# Editing an antibody Fv against a bacterial NIPSNAP domain-containing protein

Target sequence: MIYDHRTYTCRPGTIRKHLTLYGEHGFDVQRRHLGEPIVYGAVETGDVNSYVHIWCYDDAADRAARRAALAADPEWQVYLKRSAEAGYLVSQVNQLLAPVPFFTPKRG

Starting Fv: VH: QVQLVQSGAEVKKPGASVKVSCKASGYTDTTYAMHWVRQAPGQGLEWMGRIYFDEPITKYAPRLQDRVTMTRDTSTSTVYMELSSLRSEDTAVYYCARLDSLDDDYWGQGTTVTVSS VL: DVVMTQSPLSLPVTLGQPASISCKSSQSFQASLWPIPINWFQQRPGQSPRRLIYEVSKRDSGVPDRFSGSGSGTDFTLKISRVEAEDVGVYYCMQSLKKPYTFGQGTRLEIK

A model of the two together, with the target as the first chain:
Amino acid sequence: MIYDHRTYTCRPGTIRKHLTLYGEHGFDVQRRHLGEPIVYGAVETGDVNSYVHIWCYDDAADRAARRAALAADPEWQVYLKRSAEAGYLVSQVNQLLAPVPFFTPKRG
Amino acid sequence: QVQLVQSGAEVKKPGASVKVSCKASGYTDTTYAMHWVRQAPGQGLEWMGRIYFDEPITKYAPRLQDRVTMTRDTSTSTVYMELSSLRSEDTAVYYCARLDSLDDDYWGQGTTVTVSS
Amino acid sequence: DVVMTQSPLSLPVTLGQPASISCKSSQSFQASLWPIPINWFQQRPGQSPRRLIYEVSKRDSGVPDRFSGSGSGTDFTLKISRVEAEDVGVYYCMQSLKKPYTFGQGTRLEIK
């Protein structure tokens, strides 16, 4: 099992518009391919124009397969076009994490 | 100015099908979704589904998914909704609409479909 | 499906008086910092619906400021501070978070 911890940053003043766009057009198709995220939240302190989302996969092969299926889905491609045209996103960063043996995330 | 113009009223017998059109004008962007909402006489609004225009990706309300088909024609900027195996309870006004939260909403004028024996 | 329940279903109001319409959802919308996708529509007699309010409390363009929305969790409200003759019609709440999108039953506002 691996976690993909992702931090996305928006132009100041646009994060609410971006997450509205994503919630309406991107979240359902992303969840259909990747499963339920462990965490999905906007940053309240520090870099407040960022949000964090964490996805869980069985292994690196599972991650590659699910992400390839998502990338090929035309509904995801429609979202990506709308997001690119809106221009709210500035940067994306990820970290792959190994689970620790003494903790299992709660299903939300 | 964005306008949605629907096809005219229809009278159908039970078991038949109806195909309602919705032509969009005033658009240059083709990434929008068109929604269909119906309203039976004296009743409230019921969401039927939506289709993305650029890629004709559909999502239907579960209660209708076996009988509804949405399509589009890029050359005429037109979206279609077809409802098969019509029943008397399908008598309603059928609306097409754009409902994106970040934009103003736009509605067609409605198409009355009457199903009677 | 998320069920949206409106009350009252019939609302006779005297001109110039306030009106209030309640909408309750069968599921809680847990978003402390983010807009909840609750919408309010007006349908005047013989017309297509028109969105008045989106994201609980934001007015669409051209909507008079006598209309306001509020709420959180499962409980949402549309208020009209002073009812005018042009406000006659049916009002619907709608949730647009989960598909299928679902409407309340409607509230018929009439001048008495």
């Amino acid at each position: 099992m691996i976690y993909d911890h992702r931090t996305y940053t928006c132009r100041p003043g646009t994060i609410r518009k971006h997450l509205t766009l994503y919630g309406e057009h991107g979240f359902d198709v992303q969840r259909r391919h990747l499963g339920e995220p462990i965490v999905y939240g906007a940053v309240e302190t520090g870099d407040v124009n960022s949000y964090v989302h964490i996805w869980c996969y069985d292994d690196a092969a599972d991650r590659a397969a699910r992400r390839a299926a998502l990338a090929a889905d035309p509904e995801w491609q429609v979202y990506l076009k709308r997001s690119a045209e809106a221009g709210y996103l500035v940067s994306q960063v990820n970290q792959l994490l190994a689970p620790v043996p003494f903790f299992t995330p709660k299903r939300g | 100015q964005v306008q949605l113009v629907q096809s005219g009223a229809e009278v159908k017998k039970p078991g038949a099908s109806v195909k309602v059109s919705c032509k969009a004008s005033g658009y240059t962007d083709t990434t929008y979704a068109m929604h269909w909402v119906r309203q039976a006489p004296g009743q409230g609004l019921e969401w039927m589904g939506r289709i993305y225009f650029d890629e004709p990706i559909t999502k239907y309300a579960p209660r209708l998914q076996d009988r509804v088909t949405m399509t589009r024609d890029t050359s005429t900027s037109t979206v279609y909704m077809e409802l098969s195996s019509l029943r008397s309870e399908d008598t309603a006004v059928y609306y097409c609409a754009r409902l994106d939260s970040l934009d103003d909403d736009y509605w067609g004028q409605g198409t009355t479909v009457t199903v009677s024996s | 499906d998320v069920v949206m329940t409106q009350s009252p279903l019939s609302l006779p109001v005297t001109l110039g008086q306030p009106a209030s319409i309640s909408c309750k959802s069968s599921q809680s919308f847990q978003a402390s910092l983010w807009p909840i996708p609750i919408n309010w529509f007006q349908q005047r007699p013989g017309q297509s619906p028109r969105r008045l309010i989106y994201e609980v409390s934001k007015r669409d363009s051209g909507v008079p400021d006598r209309f306001s929305g509020s709420g959180s969790g499962t409980d949402f409200t549309l208020k009209i501070s002073r009812v005018e003759a042009e406000d006659v019609g049916v009002y619907y709440c709608m949730q647009s978070l989960k598909k299928p999108y679902t409407f309340g039953q409607g509230t018929r506002l009439e001048i008495k």

The site is mostly helical. One stretch mixes hydrophobic I15 and L19 with R16, T20, E24, H25 and D28, while another presents P74 and V78 among charged E75, K81, R82 and E85.

Target residues have no prefix; H: and L: mark the antibody's heavy and light chains, each numbered sequentially. All structures and effects on binding here come from computation, not experiment. Each mutant is compared with the parent sequence, the best design so far.

## Mutant 1

The edits are D to R at position H:54, D to Q at H:100 and W to D at L:34. H:D54 forms a salt bridge with K81. H:D100 pairs with R82, hydrogen-bonds to H25 and lies near E24. L:W34 rests against I15, R16, L19 and A42.

These edits render the binder less potent in the prediction. No reliable complex emerges. Reversing a paired charge and putting an acid on a largely hydrophobic patch are both plausible causes.

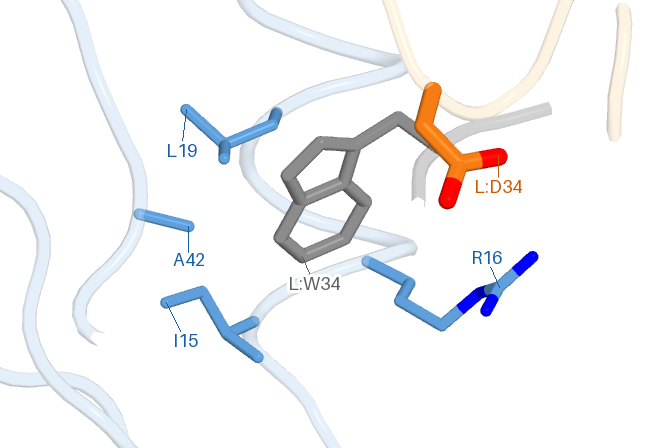
W to D at L:34, overlaid on the parent's pose, with the old side chain gray, the new one orange and target residues I15, R16, L19 and A42 blue. Each close-up shows one of several predicted models, with close polar atoms joined by dashes; only those that persist from model to model count as bonds in the text.

## Mutant 2

L to Y at position L:33 changes a CDR-L1 residue that touches E44 and has a backbone hydrogen bond to R16.

The predicted consequence for complex formation is a gain, and the edit is kept. Tyrosine still touches E44, but the R16 bond disappears, as does the bond from H:D100 to H25. These contacts don't explain the improvement.

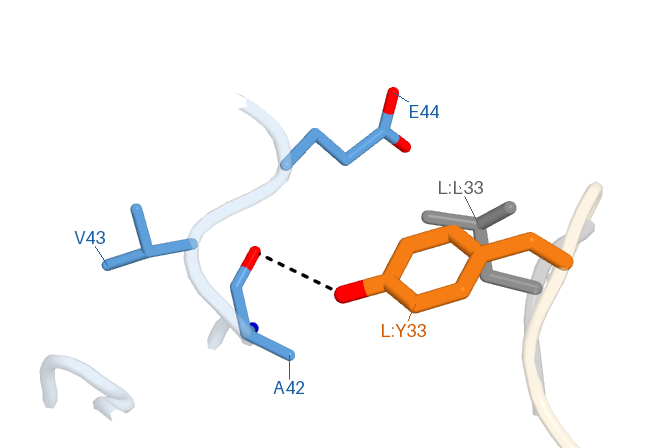
L to Y at L:33, beside A42, V43 and E44.

## Mutant 3

D to S at position H:100 removes a CDR-H3 acid lying near another acid, E24.

With this edit, predicted binding comes out far weaker than for the parent sequence. The model finds no dependable pose, so contacts cannot tell us why removing an apparent repulsion hurts.

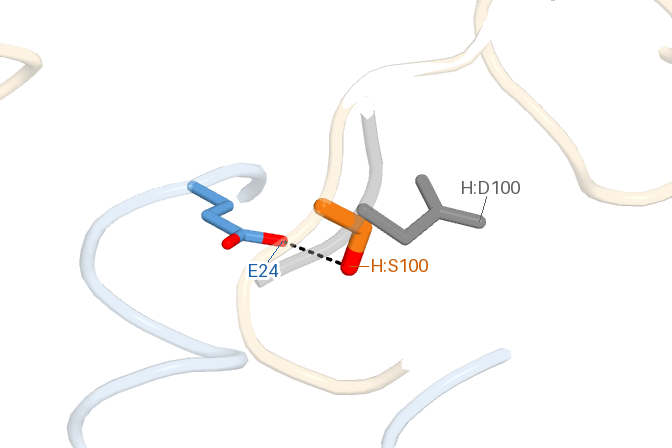
D to S at H:100, near E24.

## Mutant 4

R to F at position H:50 accompanies D to S at H:100. H:R50, in CDR-H2, makes a salt bridge with E75, and H:D100 neighbors E24.

Under these edits, the interface is expected to become far weaker, and the Fv's placement is uncertain. Phenylalanine cannot pair with E75, but the serine alone already fares badly, so the arginine's contribution is unresolved.

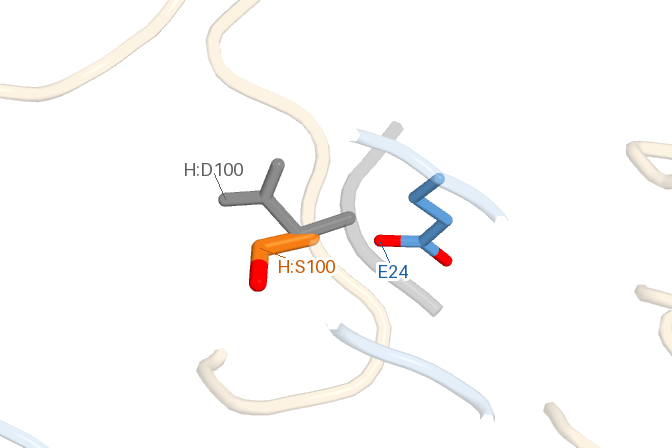
D to S at H:100 in this double mutant, with E24.

## Mutant 5

R to Q at position H:50 comes with S to E at H:101. The arginine pairs with E75, while the serine hydrogen-bonds to E24 through both backbone and side chain.

The pair renders the binder far less potent by prediction, leaving no trustworthy pose. Losing a positive charge and adding a negative one probably both suit these acidic partners poorly.

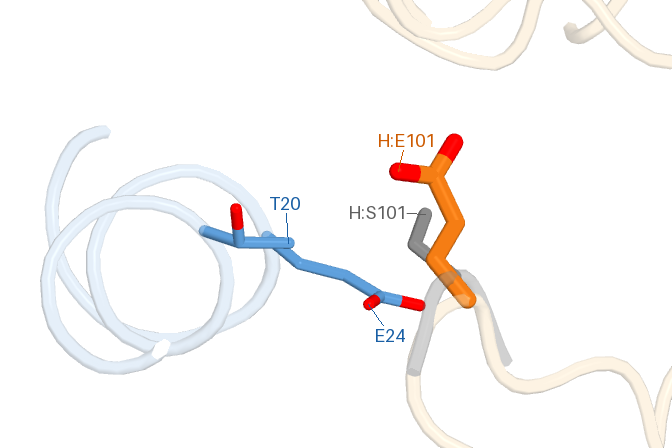
S to E at H:101, near T20 and E24.

## Mutant 6

The edits are M to I at position H:34 and I to V at H:57. H:M34, in CDR-H1, has no consistent target contact; H:I57, in CDR-H2, leans on P74 and E75.

The computed result is a gain in binding, and both edits carry forward. Valine preserves those contacts with one carbon fewer, and H:I34 stays off the interface. A subtle change in fit or loop support is possible, but neither edit can be credited alone.

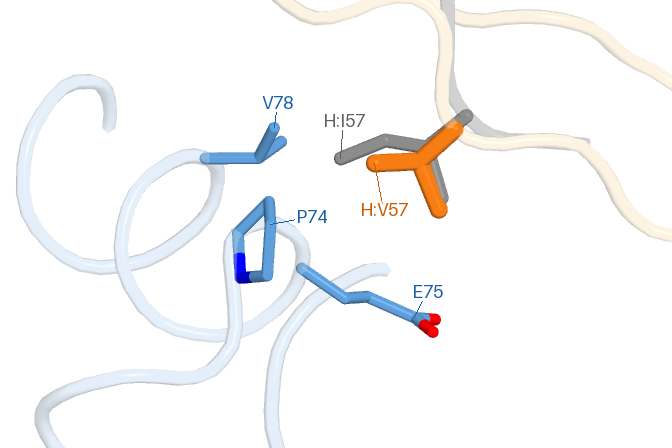
I to V at H:57, with P74, E75 and V78.

## Mutant 7

Y to V at position L:33 shrinks a residue that touches E44 and, in the current parent's model, has the backbone bond to R16 again.

With valine, predicted binding comes out about equal, and the parent sequence stays. The E44 contact survives without the R16 bond, suggesting that the ring is dispensable in this background.

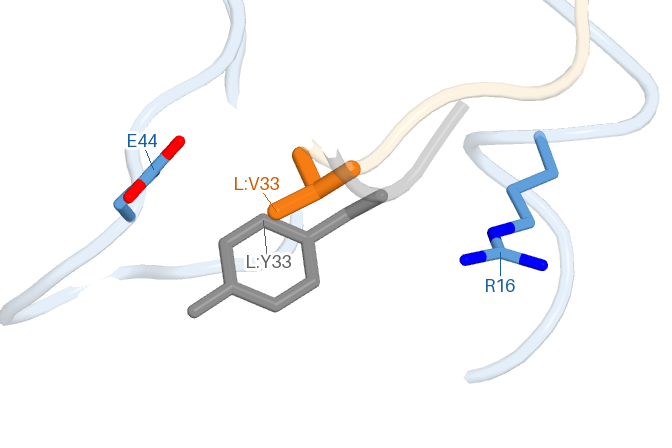
Y to V at L:33, with R16 and E44.

## Mutant 8

E to V at position H:55 replaces a CDR-H2 glutamate lying against V78.

Under this edit, the modelled interface becomes weaker. Valine reaches both P74 and V78, but R82 trades its contacts with H:Y52 and H:D54 for H:T31 and H:D100, and L:P35 leaves R16. That rearrangement may cost more than the added hydrophobic contact earns.

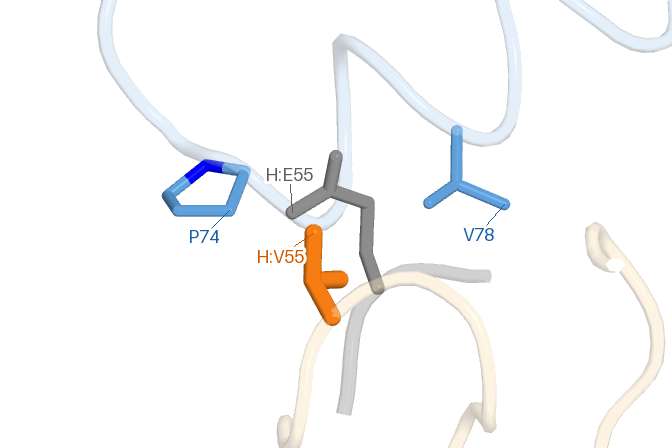
E to V at H:55, beside P74 and V78.

## Mutant 9

Y to F at position H:52 is paired with Y to H at L:33. H:Y52 hydrogen-bonds to H25 and nestles against H25, V78 and R82. L:Y33 contacts R16 and E44.

These edits are predicted to render the binder far less potent, and no convincing complex forms. Phenylalanine lacks the hydroxyl for the H25 bond, a likely cost, though the histidine may contribute too.

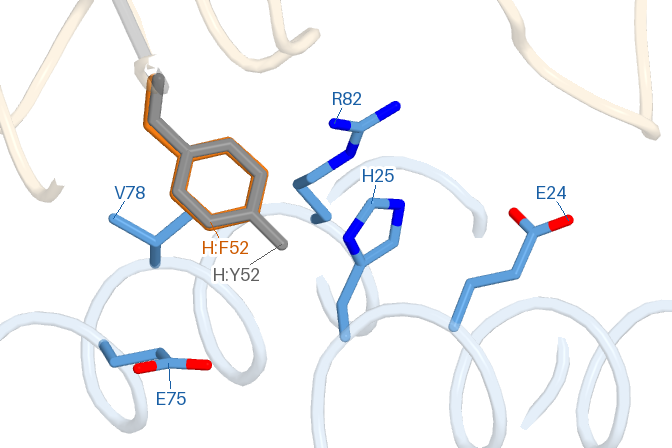
Y to F at H:52, among E24, H25, E75, V78 and R82.

## Mutant 10

Here we have Y to E at position H:32 and V to G at H:57. The tyrosine only grazes R82, while the valine covers P74 and E75.

The predicted effect on complex formation is a large loss, with no settled pose. Glycine may sacrifice packing and loosen CDR-H2, and the new acid could disturb CDR-H1.

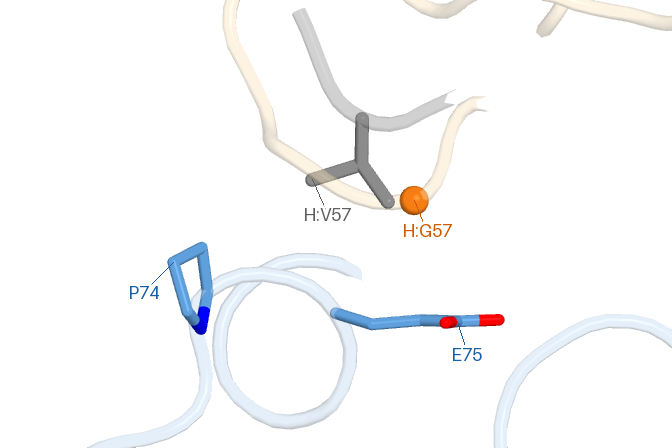
V to G at H:57, overlaid on the parent's pose beside P74 and E75.

## Mutant 11

This combines Y to Q at position H:52, E to M at H:55 and W to M at L:34. H:Y52 engages H25, V78 and R82, H:E55 touches V78, and L:W34 spans I15, R16, L19 and A42.

With these edits, computed binding comes out weaker. H:Q52 touches V78 and bonds to R82 but loses H25. H:M55 meets Q77 and V78, L:M34 only skims R16, L19 and T20, and H:R50 switches from E75 to E24. The flexible replacements probably fill the space of the two rings poorly.

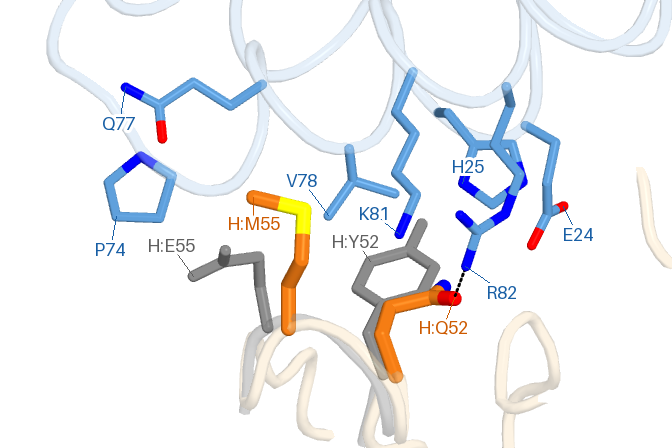
Y to Q at H:52 and E to M at H:55, with nearby residues including H25, Q77, V78 and R82.

## Mutant 12

T to S at position H:31 joins D to S at H:100. The CDR-H1 threonine rests on K81, and the aspartate sits near E24.

Under this pair, the interface is predicted to become weaker. H:S31 gains a hydrogen bond to E85, H:S100 hardly reaches E24, and H:Y52 loses R82. Given mutant 3, H:S100 is the likelier liability here.

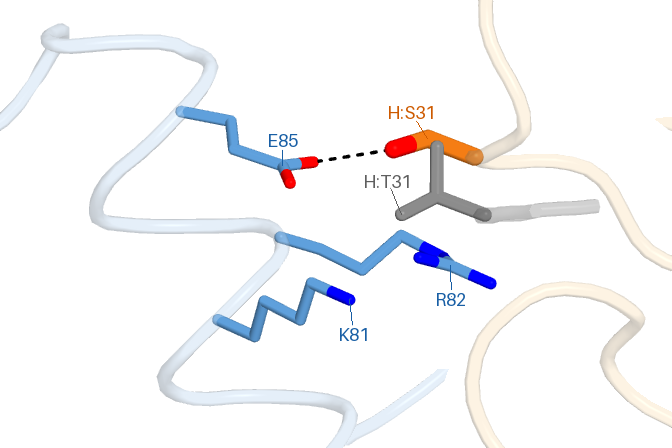
T to S at H:31, with K81, R82 and E85.

## Mutant 13

T to S at position H:31 now comes with S to N at H:101 and D to P at H:104. H:T31 touches K81, H:S101 hydrogen-bonds to E24, and H:D104 has no lasting target contact.

The trio renders the binder more potent in the prediction and becomes the parent sequence. H:S31 bonds to E85, and H:N101 keeps the backbone bond to E24 while lying against it. L:Y101 also gains a bond to E24. These polar contacts may help, and proline may stiffen CDR-H3, but the contributions aren't separable.

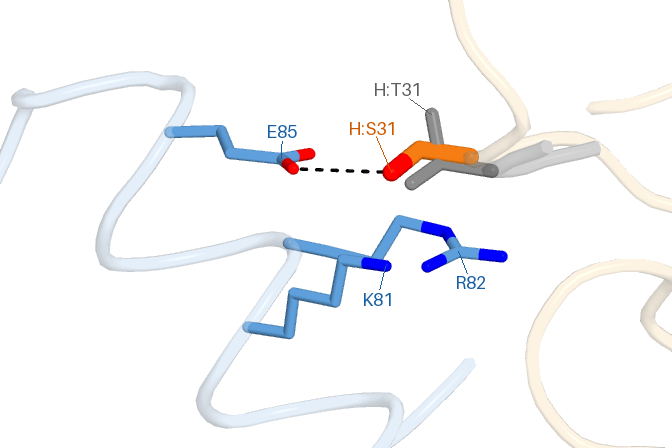
T to S at H:31 in this triple mutant, near K81, R82 and E85.

## Mutant 14

N to K at position H:101 and L to F at H:102 alter neighbors in CDR-H3. The asparagine holds E24, and the leucine fits against K17, T20 and L21.

The computed consequence is a loss in binding. Lysine touches T20 and forms a salt bridge with E24, but the backbone bond goes, and phenylalanine loses L21. The new charge pair apparently cannot make up for a poorer fit.

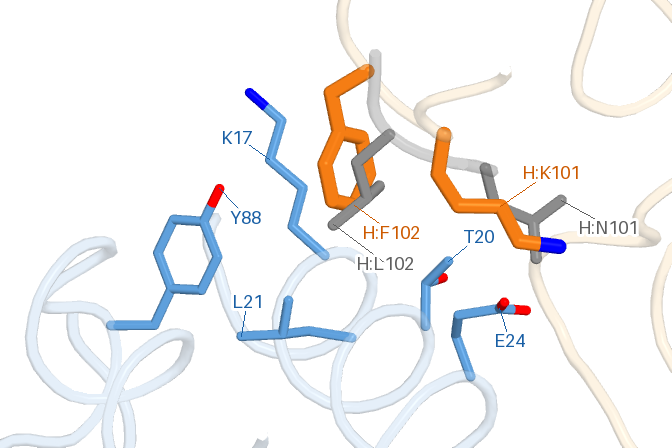
N to K at H:101 and L to F at H:102, with K17, T20, L21, E24 and Y88.

## Mutant 15

D to S at position H:100 is combined with W to I at L:34. The aspartate remains near E24, and the tryptophan covers I15, R16 and L19.

With these edits, predicted binding comes out stronger, and both are kept. H:S100 just brushes E24, without the like-charge pairing. L:I34 retains R16 and L19, while L:Y33 moves from E44 to I15 and A42. L:K99 gains a salt bridge with D28, although L:Y101 loses its E24 bond.

Isoleucine may make room for the neighboring tyrosine. Since H:S100 appears in earlier losing mutants, it may help only in this background or simply be tolerated.

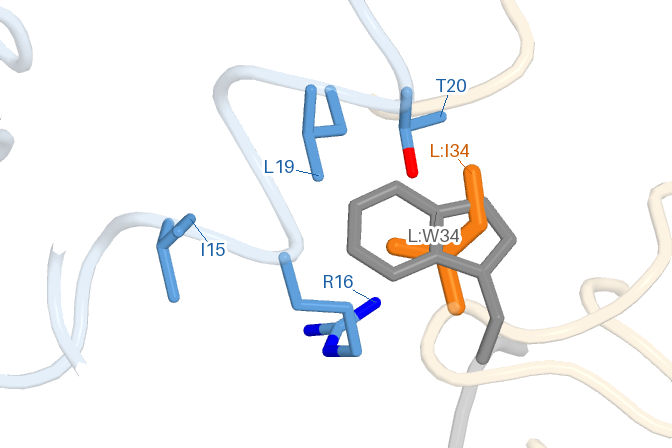
W to I at L:34, with I15, R16, L19 and T20.

## Mutant 16

Y to V at position H:52 replaces the ring that lies against H25 and V78 and hydrogen-bonds to H25.

Under this single edit, the modelled interface becomes far weaker. Valine keeps only V78, and the salt bridge from H:D54 to R82 also goes. This is the cleanest evidence that tyrosine's reach to H25 probably matters, consistent with mutants 9 and 11.

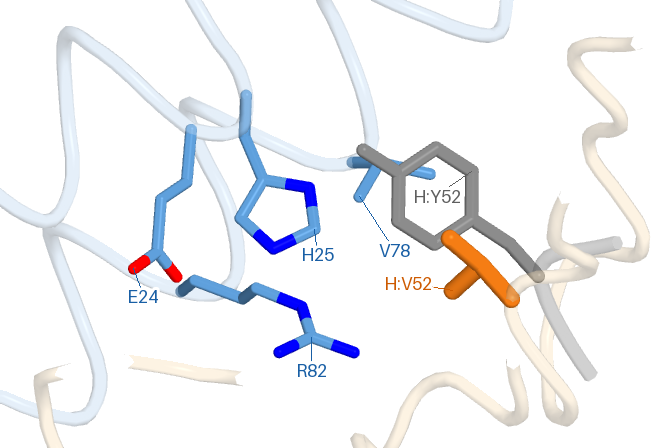
Y to V at H:52, with E24, H25, V78 and R82.

## Mutant 17

The edits are L to Y at position H:99, L to F at H:102 and K to N at L:58. H:L99 grazes E24, H:L102 contacts K17, T20 and L21, and L:K58 has no steady target partner.

Together they render the binder far less potent by prediction. H:Y99 and L:N58 add no contacts, H:F102 again misses L21, and L:I34 loses R16. Two larger rings may distort CDR-H3, though the contact changes look modest for such a drop.

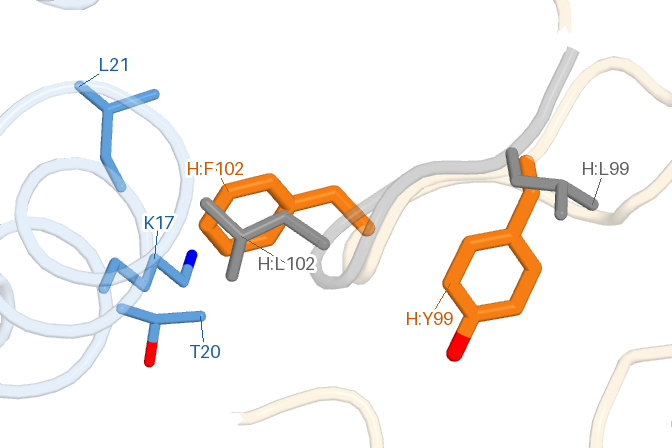
L to Y at H:99 and L to F at H:102, with K17, T20 and L21.

## Mutant 18

N to D at position H:101 comes with L to V at L:97. The asparagine lies against E24 with a backbone bond to it; the CDR-L3 leucine makes no regular target contact.

The predicted consequence for complex formation is a large loss. H:D101 touches T20, loses the bond and puts negative charge beside E24. Repulsion is a likely cause, echoing mutant 5, although L:V97, still off the interface, could act indirectly.

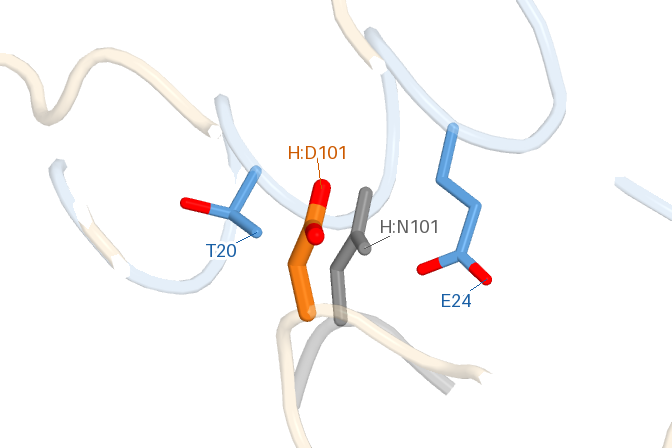
N to D at H:101, near T20 and E24.

## The resulting design and what the target wants

Mutant 15 is the best overall, with predicted binding far stronger than the starting Fv's. It carries H:S31, H:I34, H:V57, H:S100, H:N101, H:P104, L:Y33 and L:I34.

Final Fv: VH: QVQLVQSGAEVKKPGASVKVSCKASGYTDTSYAIHWVRQAPGQGLEWMGRIYFDEPVTKYAPRLQDRVTMTRDTSTSTVYMELSSLRSEDTAVYYCARLSNLDPDYWGQGTTVTVSS VL: DVVMTQSPLSLPVTLGQPASISCKSSQSFQASYIPIPINWFQQRPGQSPRRLIYEVSKRDSGVPDRFSGSGSGTDFTLKISRVEAEDVGVYYCMQSLKKPYTFGQGTRLEIK

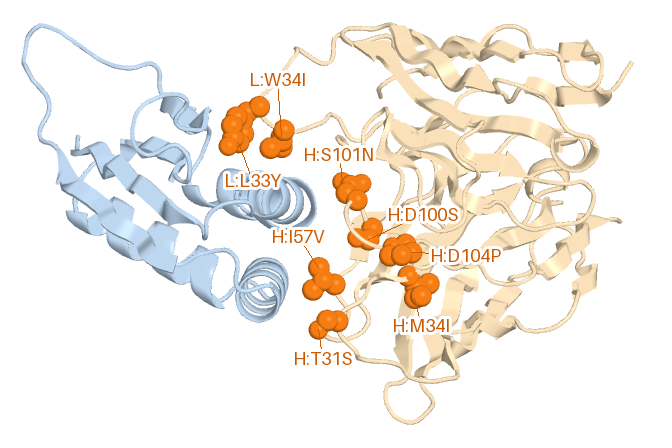
The whole final complex, with the target pale blue, the binder pale orange and side chains that differ from the start as orange spheres.

In CDR-H2, the predictions favor tyrosine at H:52 to reach both H25 and V78, and a compact hydrophobic residue at H:57 against P74 and E75. Glutamate is preferred to valine at H:55. The favored design also matches the surrounding charges: H:R50 with E75, H:D54 with K81 and R82, and L:K99 with D28, while H:S31 hydrogen-bonds to E85. None of those pairings is tested alone.

In CDR-H3, they favor a neutral polar residue at H:101 that preserves the backbone bond to E24, and leucine at H:102 against K17, T20 and L21. In CDR-L1, L:Y33 and L:I34 supply nonpolar surface for the patch formed by I15, R16, L19 and A42.

The predictions argue against losing the H:52 tyrosine and, from combined edits only, against charge at H:101, phenylalanine at H:102, glycine at H:57 and an acid at L:34. Serine at H:100 is favored only alongside other changes, so it needs rechecking whenever the surrounding loops change.